# Side-chain changes in a nanobody against ParE

The target is the plasmid stabilization system protein ParE from the Telluria group.

Target sequence: MRLLISRRAACDLDEIAGYIARHNLQRAASFVVELRQQCQALTRMPLAFRARSDVFPGLRICSYQRYLILYRAEGGAVHVLRIAHSARDLRALLQ

Starting nanobody, numbered sequentially along the chain: QVQLQESGGGLVQAGGSLRLSCAASGNTYILIIMGWYRQAPGKEREFVAAITRGGNTDYADSVKGRFTISRDNAKNTVYLQMNSLKPEDTAVYYCASYWLNYWGQGTQVTVSS

Computed backbone of the complex, before any changes:
Amino acid sequence: MRLLISRRAACDLDEIAGYIARHNLQRAASFVVELRQQCQALTRMPLAFRARSDVFPGLRICSYQRYLILYRAEGGAVHVLRIAHSARDLRALLQ
Amino acid sequence: QVQLQESGGGLVQAGGSLRLSCAASGNTYILIIMGWYRQAPGKEREFVAAITRGGNTDYADSVKGRFTISRDNAKNTVYLQMNSLKPEDTAVYYCASYWLNYWGQGTQVTVSS
């Protein structure tokens, strides 16, 4: 399957990486690489993670450290919709 | 998806300056952290500098105070200003995207004594 990162998810990642980089840019860089690898792994097991269709039709959620990767698998692709700190309100993120 | 094009390399005498550019095109919104690496003949590729979209920077110790990384997000271009060049800075310089795990073709910098 293909991996597609939405513009909104790229913005999310930029904010997260910038937050980390204020203290440790090398850790921000390694986190971006780790997150890409985790997102790539979703394309091999797109249905492996928790379904939350109650929040958004077809939504699935993968936890990575303190963050959630919000995605859908459709049309031969994994679509990463949002990346957010696990304390965030999922419904507000996907309004 | 994304293309990276380096330019600005060349031959320069020790103590001189060069400015490298890396122009990106395509789906550039995924270019979160960009960097420069270099590889001298017979050596491993090594980190030179990195910059976030928000402007946070980091440098290898060997170039701190001499090199400055910058980026123009509107032009999707990353720059490396290299001052006080030494023969040890001779290498092929590569522009890189950490998200894409992708490298440009490289640009040769040669510093003569």
């Amino acid at each position: 399957m293909r991996l597609l990162i939405s513009r909104r998810a790229a913005c999310d990642l930029d904010e997260i990486a910038g937050y980390i980089a204020r203290h440790n840019l090398q850790r921000a860089a390694s986190f971006v690489v780790e997150l890409r690898q985790q997102c790539q792994a979703l394309t091999r097991m797109p249905l492996a993670f928790r379904a939350r269709s109650d929040v958004f039709p077809g939504l699935r959620i993968c936890s990575y450290q303190r963050y959630l990767i919000l995605y859908r698998a459709e049309g031969g692709a994994v679509h990463v919709l949002r990346i957010a700190h696990s304390a965030r309100d999922l419904r507000a993120l996907l309004q | 998806q994304v293309q990276l094009q380096e330019s600005g390399g060349g031959l320069v005498q020790a103590g001189g300056s060069l400015r490298l550019s890396c122009a990106a095109s395509g789906n550039t919104y995924i270019l979160i952290i960009m960097g420069w690496y270099r590889q001298a003949p017979g050596k491993e590729r090594e980190f030179v500098a990195a910059i976030t979209r928000g402007g946070n920077t980091d440098y290898a110790d060997s170039v701190k105070g001499r090199f400055t990384i910058s980026r123009d997000n509107a032009k999707n271009t990353v720059y490396l200003q290299m001052n006080s060049l030494k023969p040890e800075d001779t290498a092929v310089y590569y522009c890189a995207s950490y998200w894409l795990n992708y490298w440009g073709q490289g640009t040769q910098v040669t510093v003569s004594s």

All structures and binding effects here are predictions from modelled interfaces, not measurements.

## Glutamine in place of Tyr98

The binder's Tyr98, in CDR3, rests on the target's helical Ala29 and Val33. Our calculations indicate that glutamine here strongly disfavors complex formation. No reliable pose emerges, perhaps because a flexible amide covers this nonpolar patch poorly. The starting design remains the current lead.

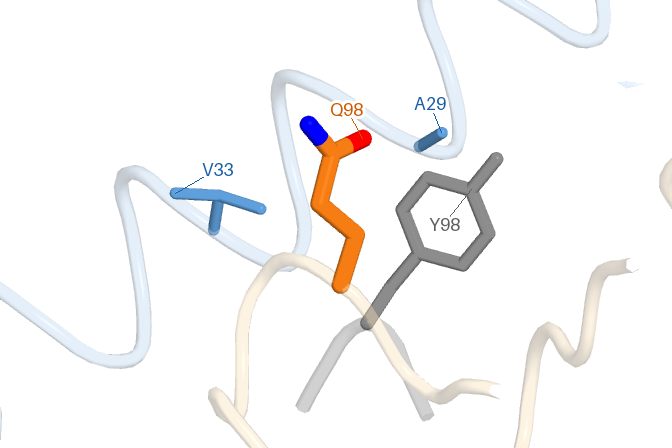
Glutamine in place of Tyr98, overlaid on the lead's pose near Ala29 and Val33, with the old side chain gray, the new one orange and target residues blue. Throughout, dashed lines are the polar contacts of just the one model drawn; the text goes by what most predictions agree on, which may be fewer bonds.

## Tryptophan in place of Ile32

Ile32, in CDR1, lies against the target's Leu13 and Asp14. The model predicts impaired binding with tryptophan. The indole keeps both contacts, packs against target Ala10 and hydrogen-bonds to its backbone. These gains do not explain the loss, though the ring may be too bulky.

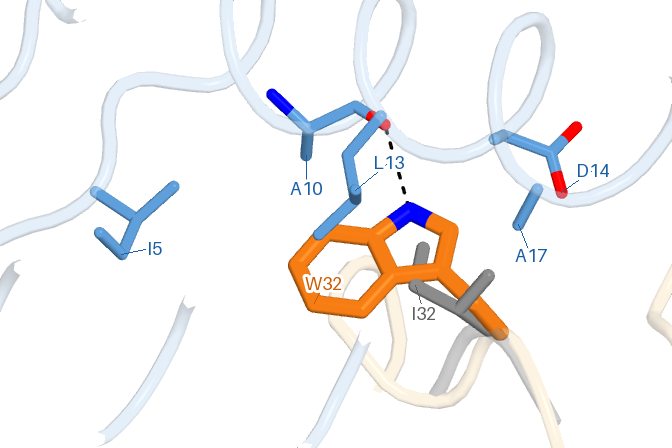
Tryptophan in place of Ile32, near target Ala10, Leu13 and Asp14.

## Phenylalanine in place of Tyr98

This candidate removes the hydroxyl from the ring that touches target Ala29 and Val33. It is expected to bind worse than the current lead. Phe98 reaches only Ala29, and binder Asp58 loses its hydrogen bond to target Gln26, suggesting a shift in how the nanobody sits.

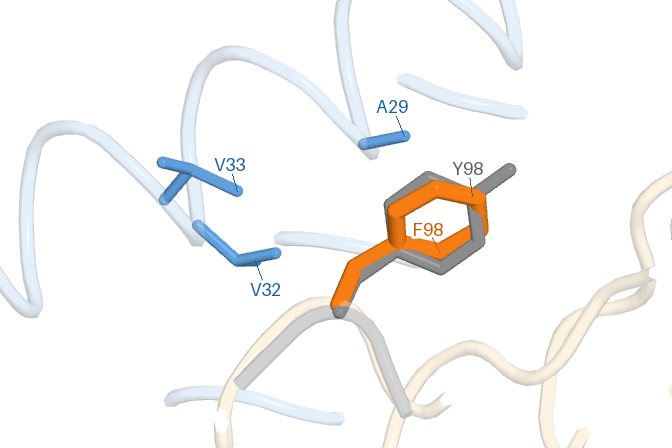
Phenylalanine in place of Tyr98, near target Ala29 and Val33.

## Methionine in place of Ile33

Ile33, in CDR1, meets the target's helical Ala28 and Ala29. Here is what methionine does: it sharply lowers predicted affinity. The complex cannot be modelled with confidence. These small alanines may suit a compact, branched side chain better than a long, flexible one.

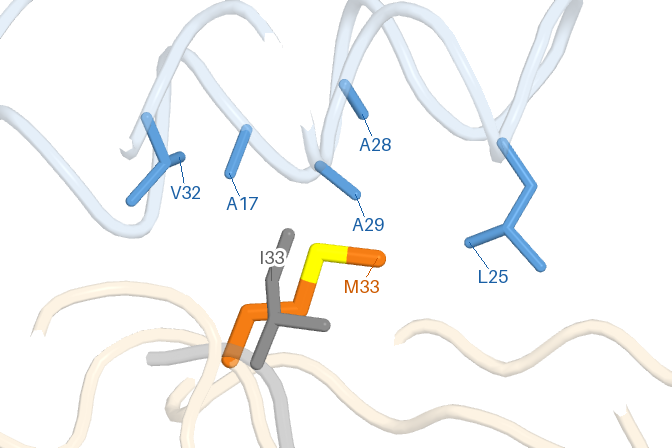
Methionine in place of Ile33, near target Ala28 and Ala29.

## Arginine in place of Tyr29

Tyr29, in CDR1, hydrogen-bonds to the backbone of the target's strand residue Ile5 and leans on Arg7 and Ala10. Grafting arginine onto the current lead greatly loosens its predicted grip. No dependable pose results, plausibly because the ring is gone and a positive charge would face Arg7.

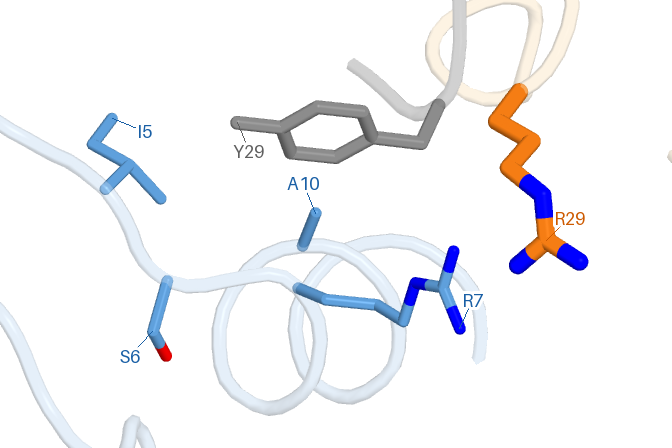
Arginine in place of Tyr29, near target Ile5, Arg7 and Ala10.

## Phenylalanine in place of Tyr29

This change keeps the ring that meets target Arg7 and Ala10 but removes the hydroxyl available to the Ile5 backbone. Our calculations indicate that it strongly disfavors the complex. The model settles on no convincing arrangement, which suggests that the hydrogen bond helps position CDR1.

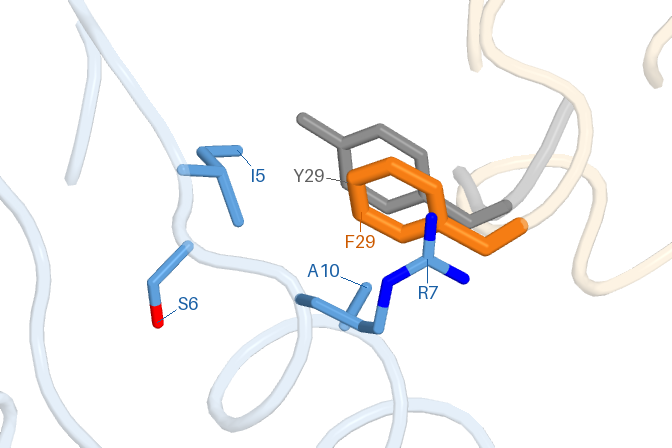
Phenylalanine in place of Tyr29, near target Ile5, Arg7 and Ala10.

## Glutamate in place of Tyr29

An acid now replaces the tyrosine that engages target Ile5, Arg7 and Ala10. Predicted binding is impaired. Glu29 forms a salt bridge with Arg7, and binder Trp99 picks up target Leu35. The charge pair apparently repays only part of the lost packing and backbone hydrogen bond.

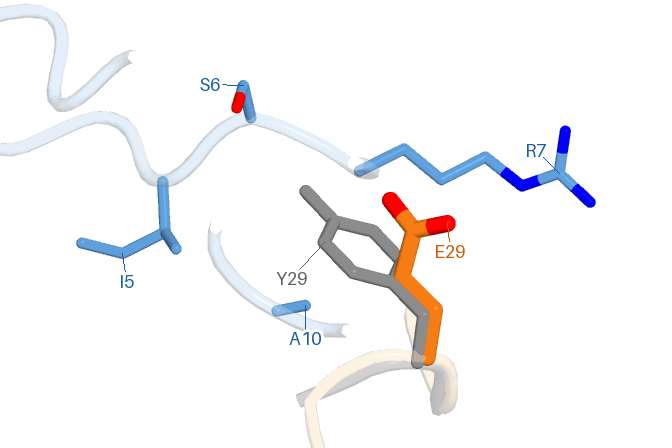
Glutamate in place of Tyr29, near target Ile5, Arg7 and Ala10.

## Leucine in place of Trp99

Trp99, in CDR3, spans the target's Ile5, Leu13, Val32 and Arg36, and forms a backbone hydrogen bond with Arg36. The leucine variant is expected to bind far worse. Its placement is uncertain; leucine is hydrophobic but probably too small to bridge these residues.

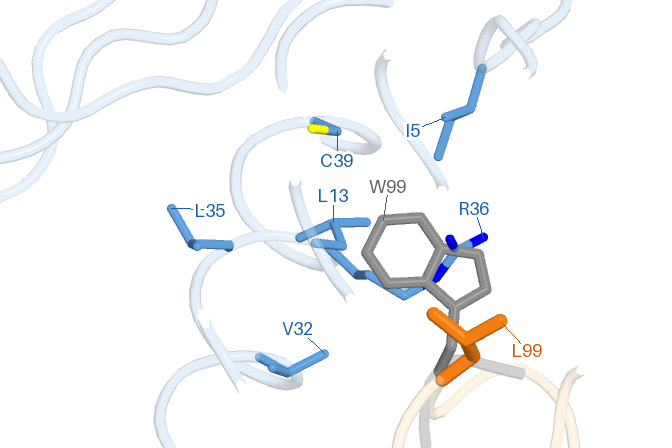
Leucine in place of Trp99, near target Ile5, Leu13, Val32 and Arg36.

## Lysine in place of Thr52

Thr52, in CDR2, sits against the target's helical Leu25. Lysine here lowers computed affinity steeply. No trustworthy pose is found, and a long, charged side chain may be hard to accommodate beside that leucine.

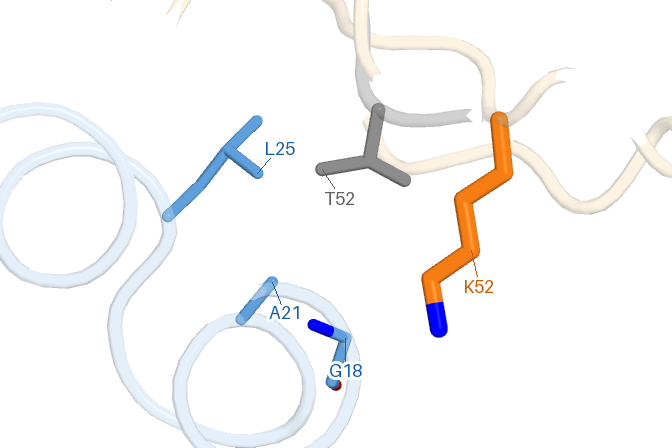
Lysine in place of Thr52, near target Ala21 and Leu25.

## Isoleucine in place of Asn56

Asn56, also in CDR2, touches only the target's Ala21. Grafting isoleucine onto the current lead improves its predicted grip. Ile56 packs against Ala21, Arg22 and Leu25, and its hydrocarbon likely suits this helical surface better than an amide does. This candidate becomes the current lead.

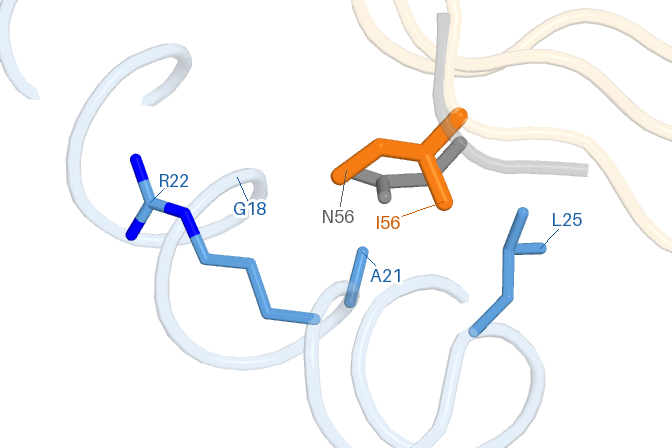
Isoleucine in place of Asn56, near target Ala21, Arg22 and Leu25.

## Phenylalanine in place of Tyr98, with Ile56 present

In the current lead, Tyr98 still contacts target Ala29 and Val33. Our calculations indicate that phenylalanine disfavors complex formation here too. The ring again loses Val33. Binder Ile33 gains target Ala17 and binder Trp99 gains target Leu35, but these apparently do not compensate.

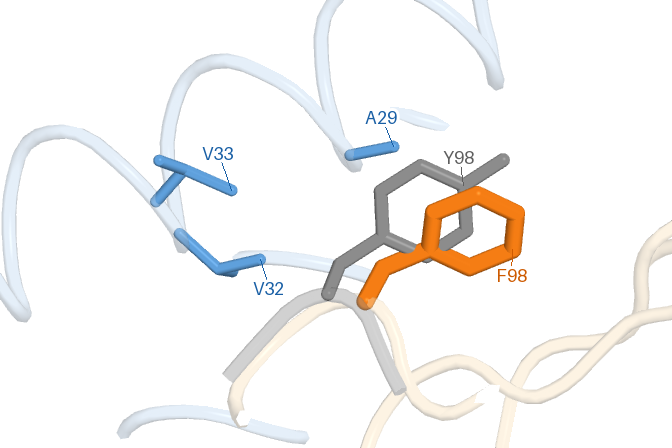
Phenylalanine in place of Tyr98, near target Ala29, Val32 and Val33.

## Leucine in place of Ile30

Ile30, in CDR1, contacts the target's Ile5 and Ala10. The model predicts improved binding with leucine. Leu30 itself keeps only Ile5, but binder Arg53 forms a salt bridge with target Asp14, while binder Ile33 and Trp99 reach target Ala17 and Leu35, respectively. Moving the side-chain branch may let the loops seat better. The current lead now carries Leu30 and Ile56.

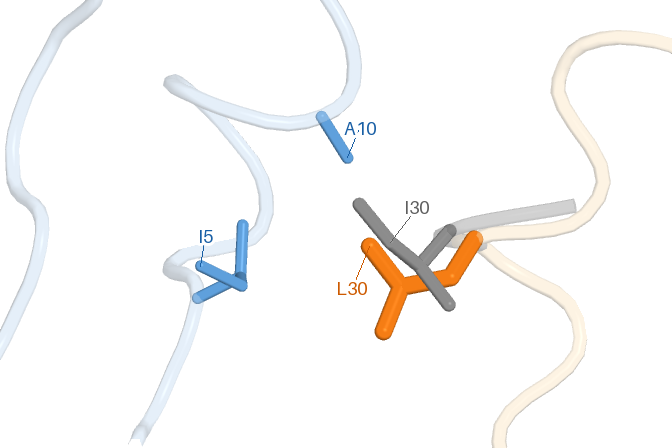
Leucine in place of Ile30, near target Ile5 and Ala10.

## Asparagine in place of Trp99

Trp99 now covers target Ile5, Leu13, Val32, Leu35 and Arg36. The asparagine variant is expected to bind much worse than the current lead. Asn99 retains only Val32 and loses the backbone hydrogen bond with Arg36. As with leucine, the site seems to need a larger side chain.

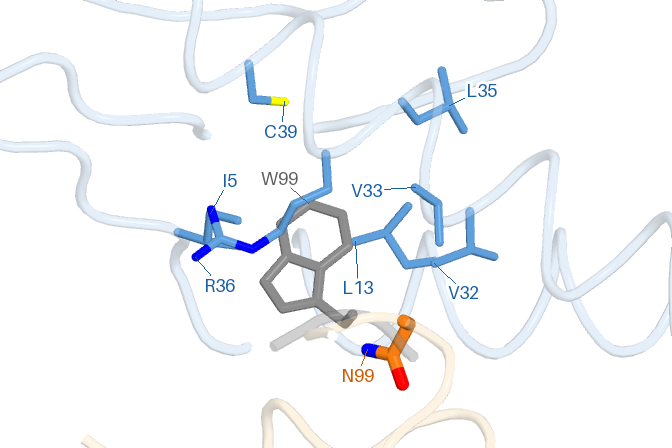
Asparagine in place of Trp99, near target Ile5, Leu13, Val32, Leu35 and Arg36.

## Phenylalanine in place of Tyr29, with Leu30 and Ile56 present

Tyr29 still bonds to the target's Ile5 backbone and rests on Arg7 and Ala10. Phenylalanine lowers predicted affinity, though less severely than before. The ring keeps both packing contacts, which points to the missing hydrogen bond as the cost.

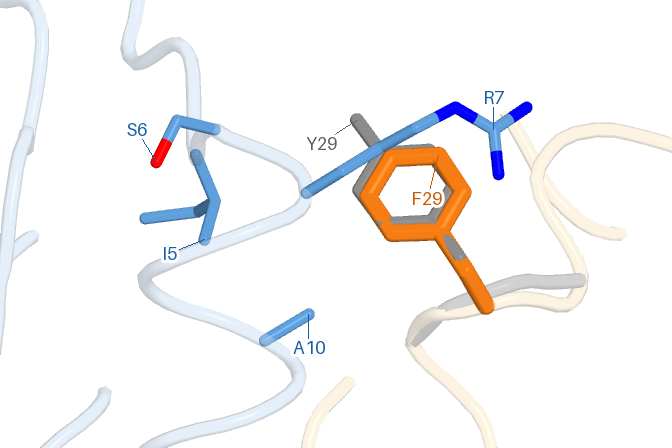
Phenylalanine in place of Tyr29, near target Ile5, Arg7 and Ala10.

## Phenylalanine in place of Ile33

Ile33 now nestles among target Ala17, Ala28 and Ala29. Grafting phenylalanine onto the current lead greatly loosens its modelled grip. The ring trades Ala17 for Leu25, which binder Thr52 no longer touches. Binder Arg53 exchanges its salt bridge with target Asp14 for a backbone hydrogen bond. Like methionine, phenylalanine probably reaches too far for this space.

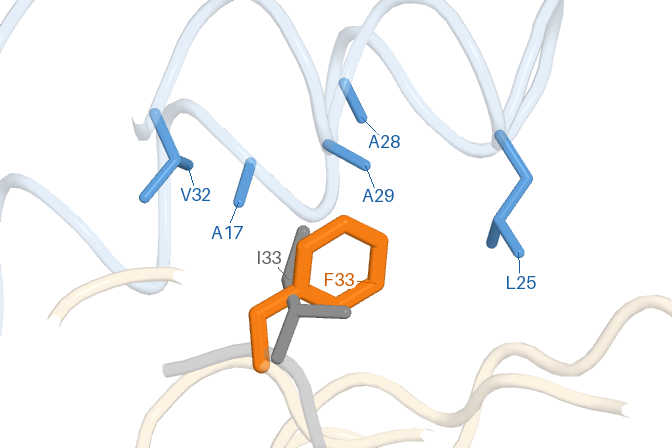
Phenylalanine in place of Ile33, near target Ala17, Leu25, Ala28 and Ala29.

## Asparagine in place of Ile32

Ile32 continues to press on target Leu13 and Asp14. Our calculations indicate that asparagine disfavors the complex. Asn32 merely grazes those residues and target Val32. Together with the tryptophan result, this suggests a preference for a medium-sized hydrophobic group.

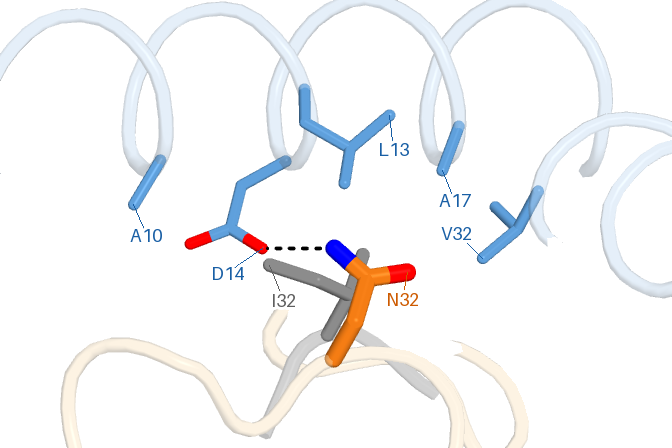
Asparagine in place of Ile32, near target Leu13, Asp14 and Val32.

## Glycine in place of Tyr98

In the current lead, Tyr98 packs only against target Ala29. The model predicts severely impaired binding with glycine. Gly98 just brushes target Val33. Losing the ring likely uncovers the helix and may also make CDR3 more flexible.

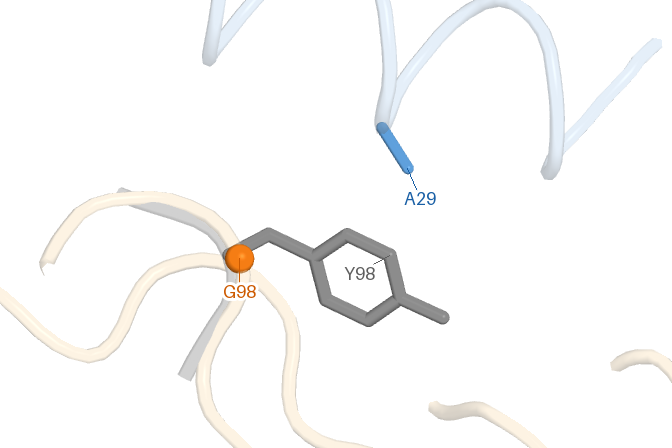
Glycine in place of Tyr98, near target Ala29.

## The resulting design

The best design carries leucine in place of Ile30 and isoleucine in place of Asn56. It is predicted to bind far better than the starting nanobody, with moderate confidence in its modelled interface.

Final sequence: QVQLQESGGGLVQAGGSLRLSCAASGNTYLLIIMGWYRQAPGKEREFVAAITRGGITDYADSVKGRFTISRDNAKNTVYLQMNSLKPEDTAVYYCASYWLNYWGQGTQVTVSS

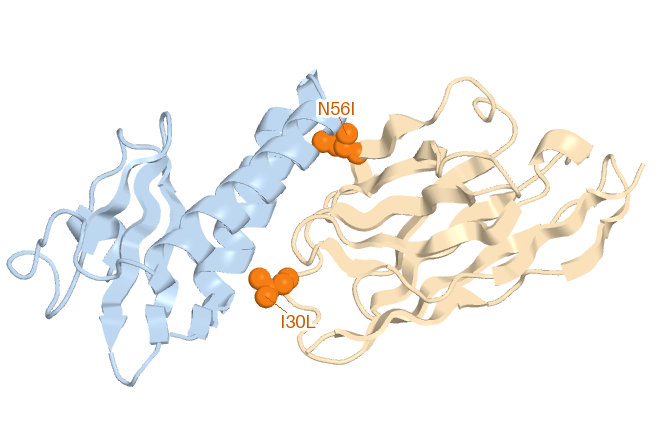
The final complex, with the target pale blue, the binder pale orange and the changed side chains as orange spheres.

## What ParE wants from a binder

The predictions favor closely fitted hydrophobic side chains along the target's helices, supported by specific polar contacts. Binder position 99 favors tryptophan, broad enough to span target Ile5, Leu13, Val32, Leu35 and Arg36. Position 29 favors tyrosine, with a ring for target Arg7 and Ala10 and a hydroxyl for the Ile5 backbone. Position 98, over target Ala29, also favors tyrosine, even over phenylalanine.

Branched aliphatic residues do best at binder positions 30, 32, 33 and 56: leucine at the first and isoleucine at the others. The best design also keeps a small threonine at 52 against target Leu25, and an arginine at 53 paired with target Asp14.

The predictions argue against shrinking Trp99, replacing Tyr29 or Tyr98, enlarging Ile32 or Ile33, making position 32 polar, and putting a long, charged side chain at 52. An added hydrogen bond or salt bridge is not enough by itself, since candidates that gain one can still be predicted to bind worse.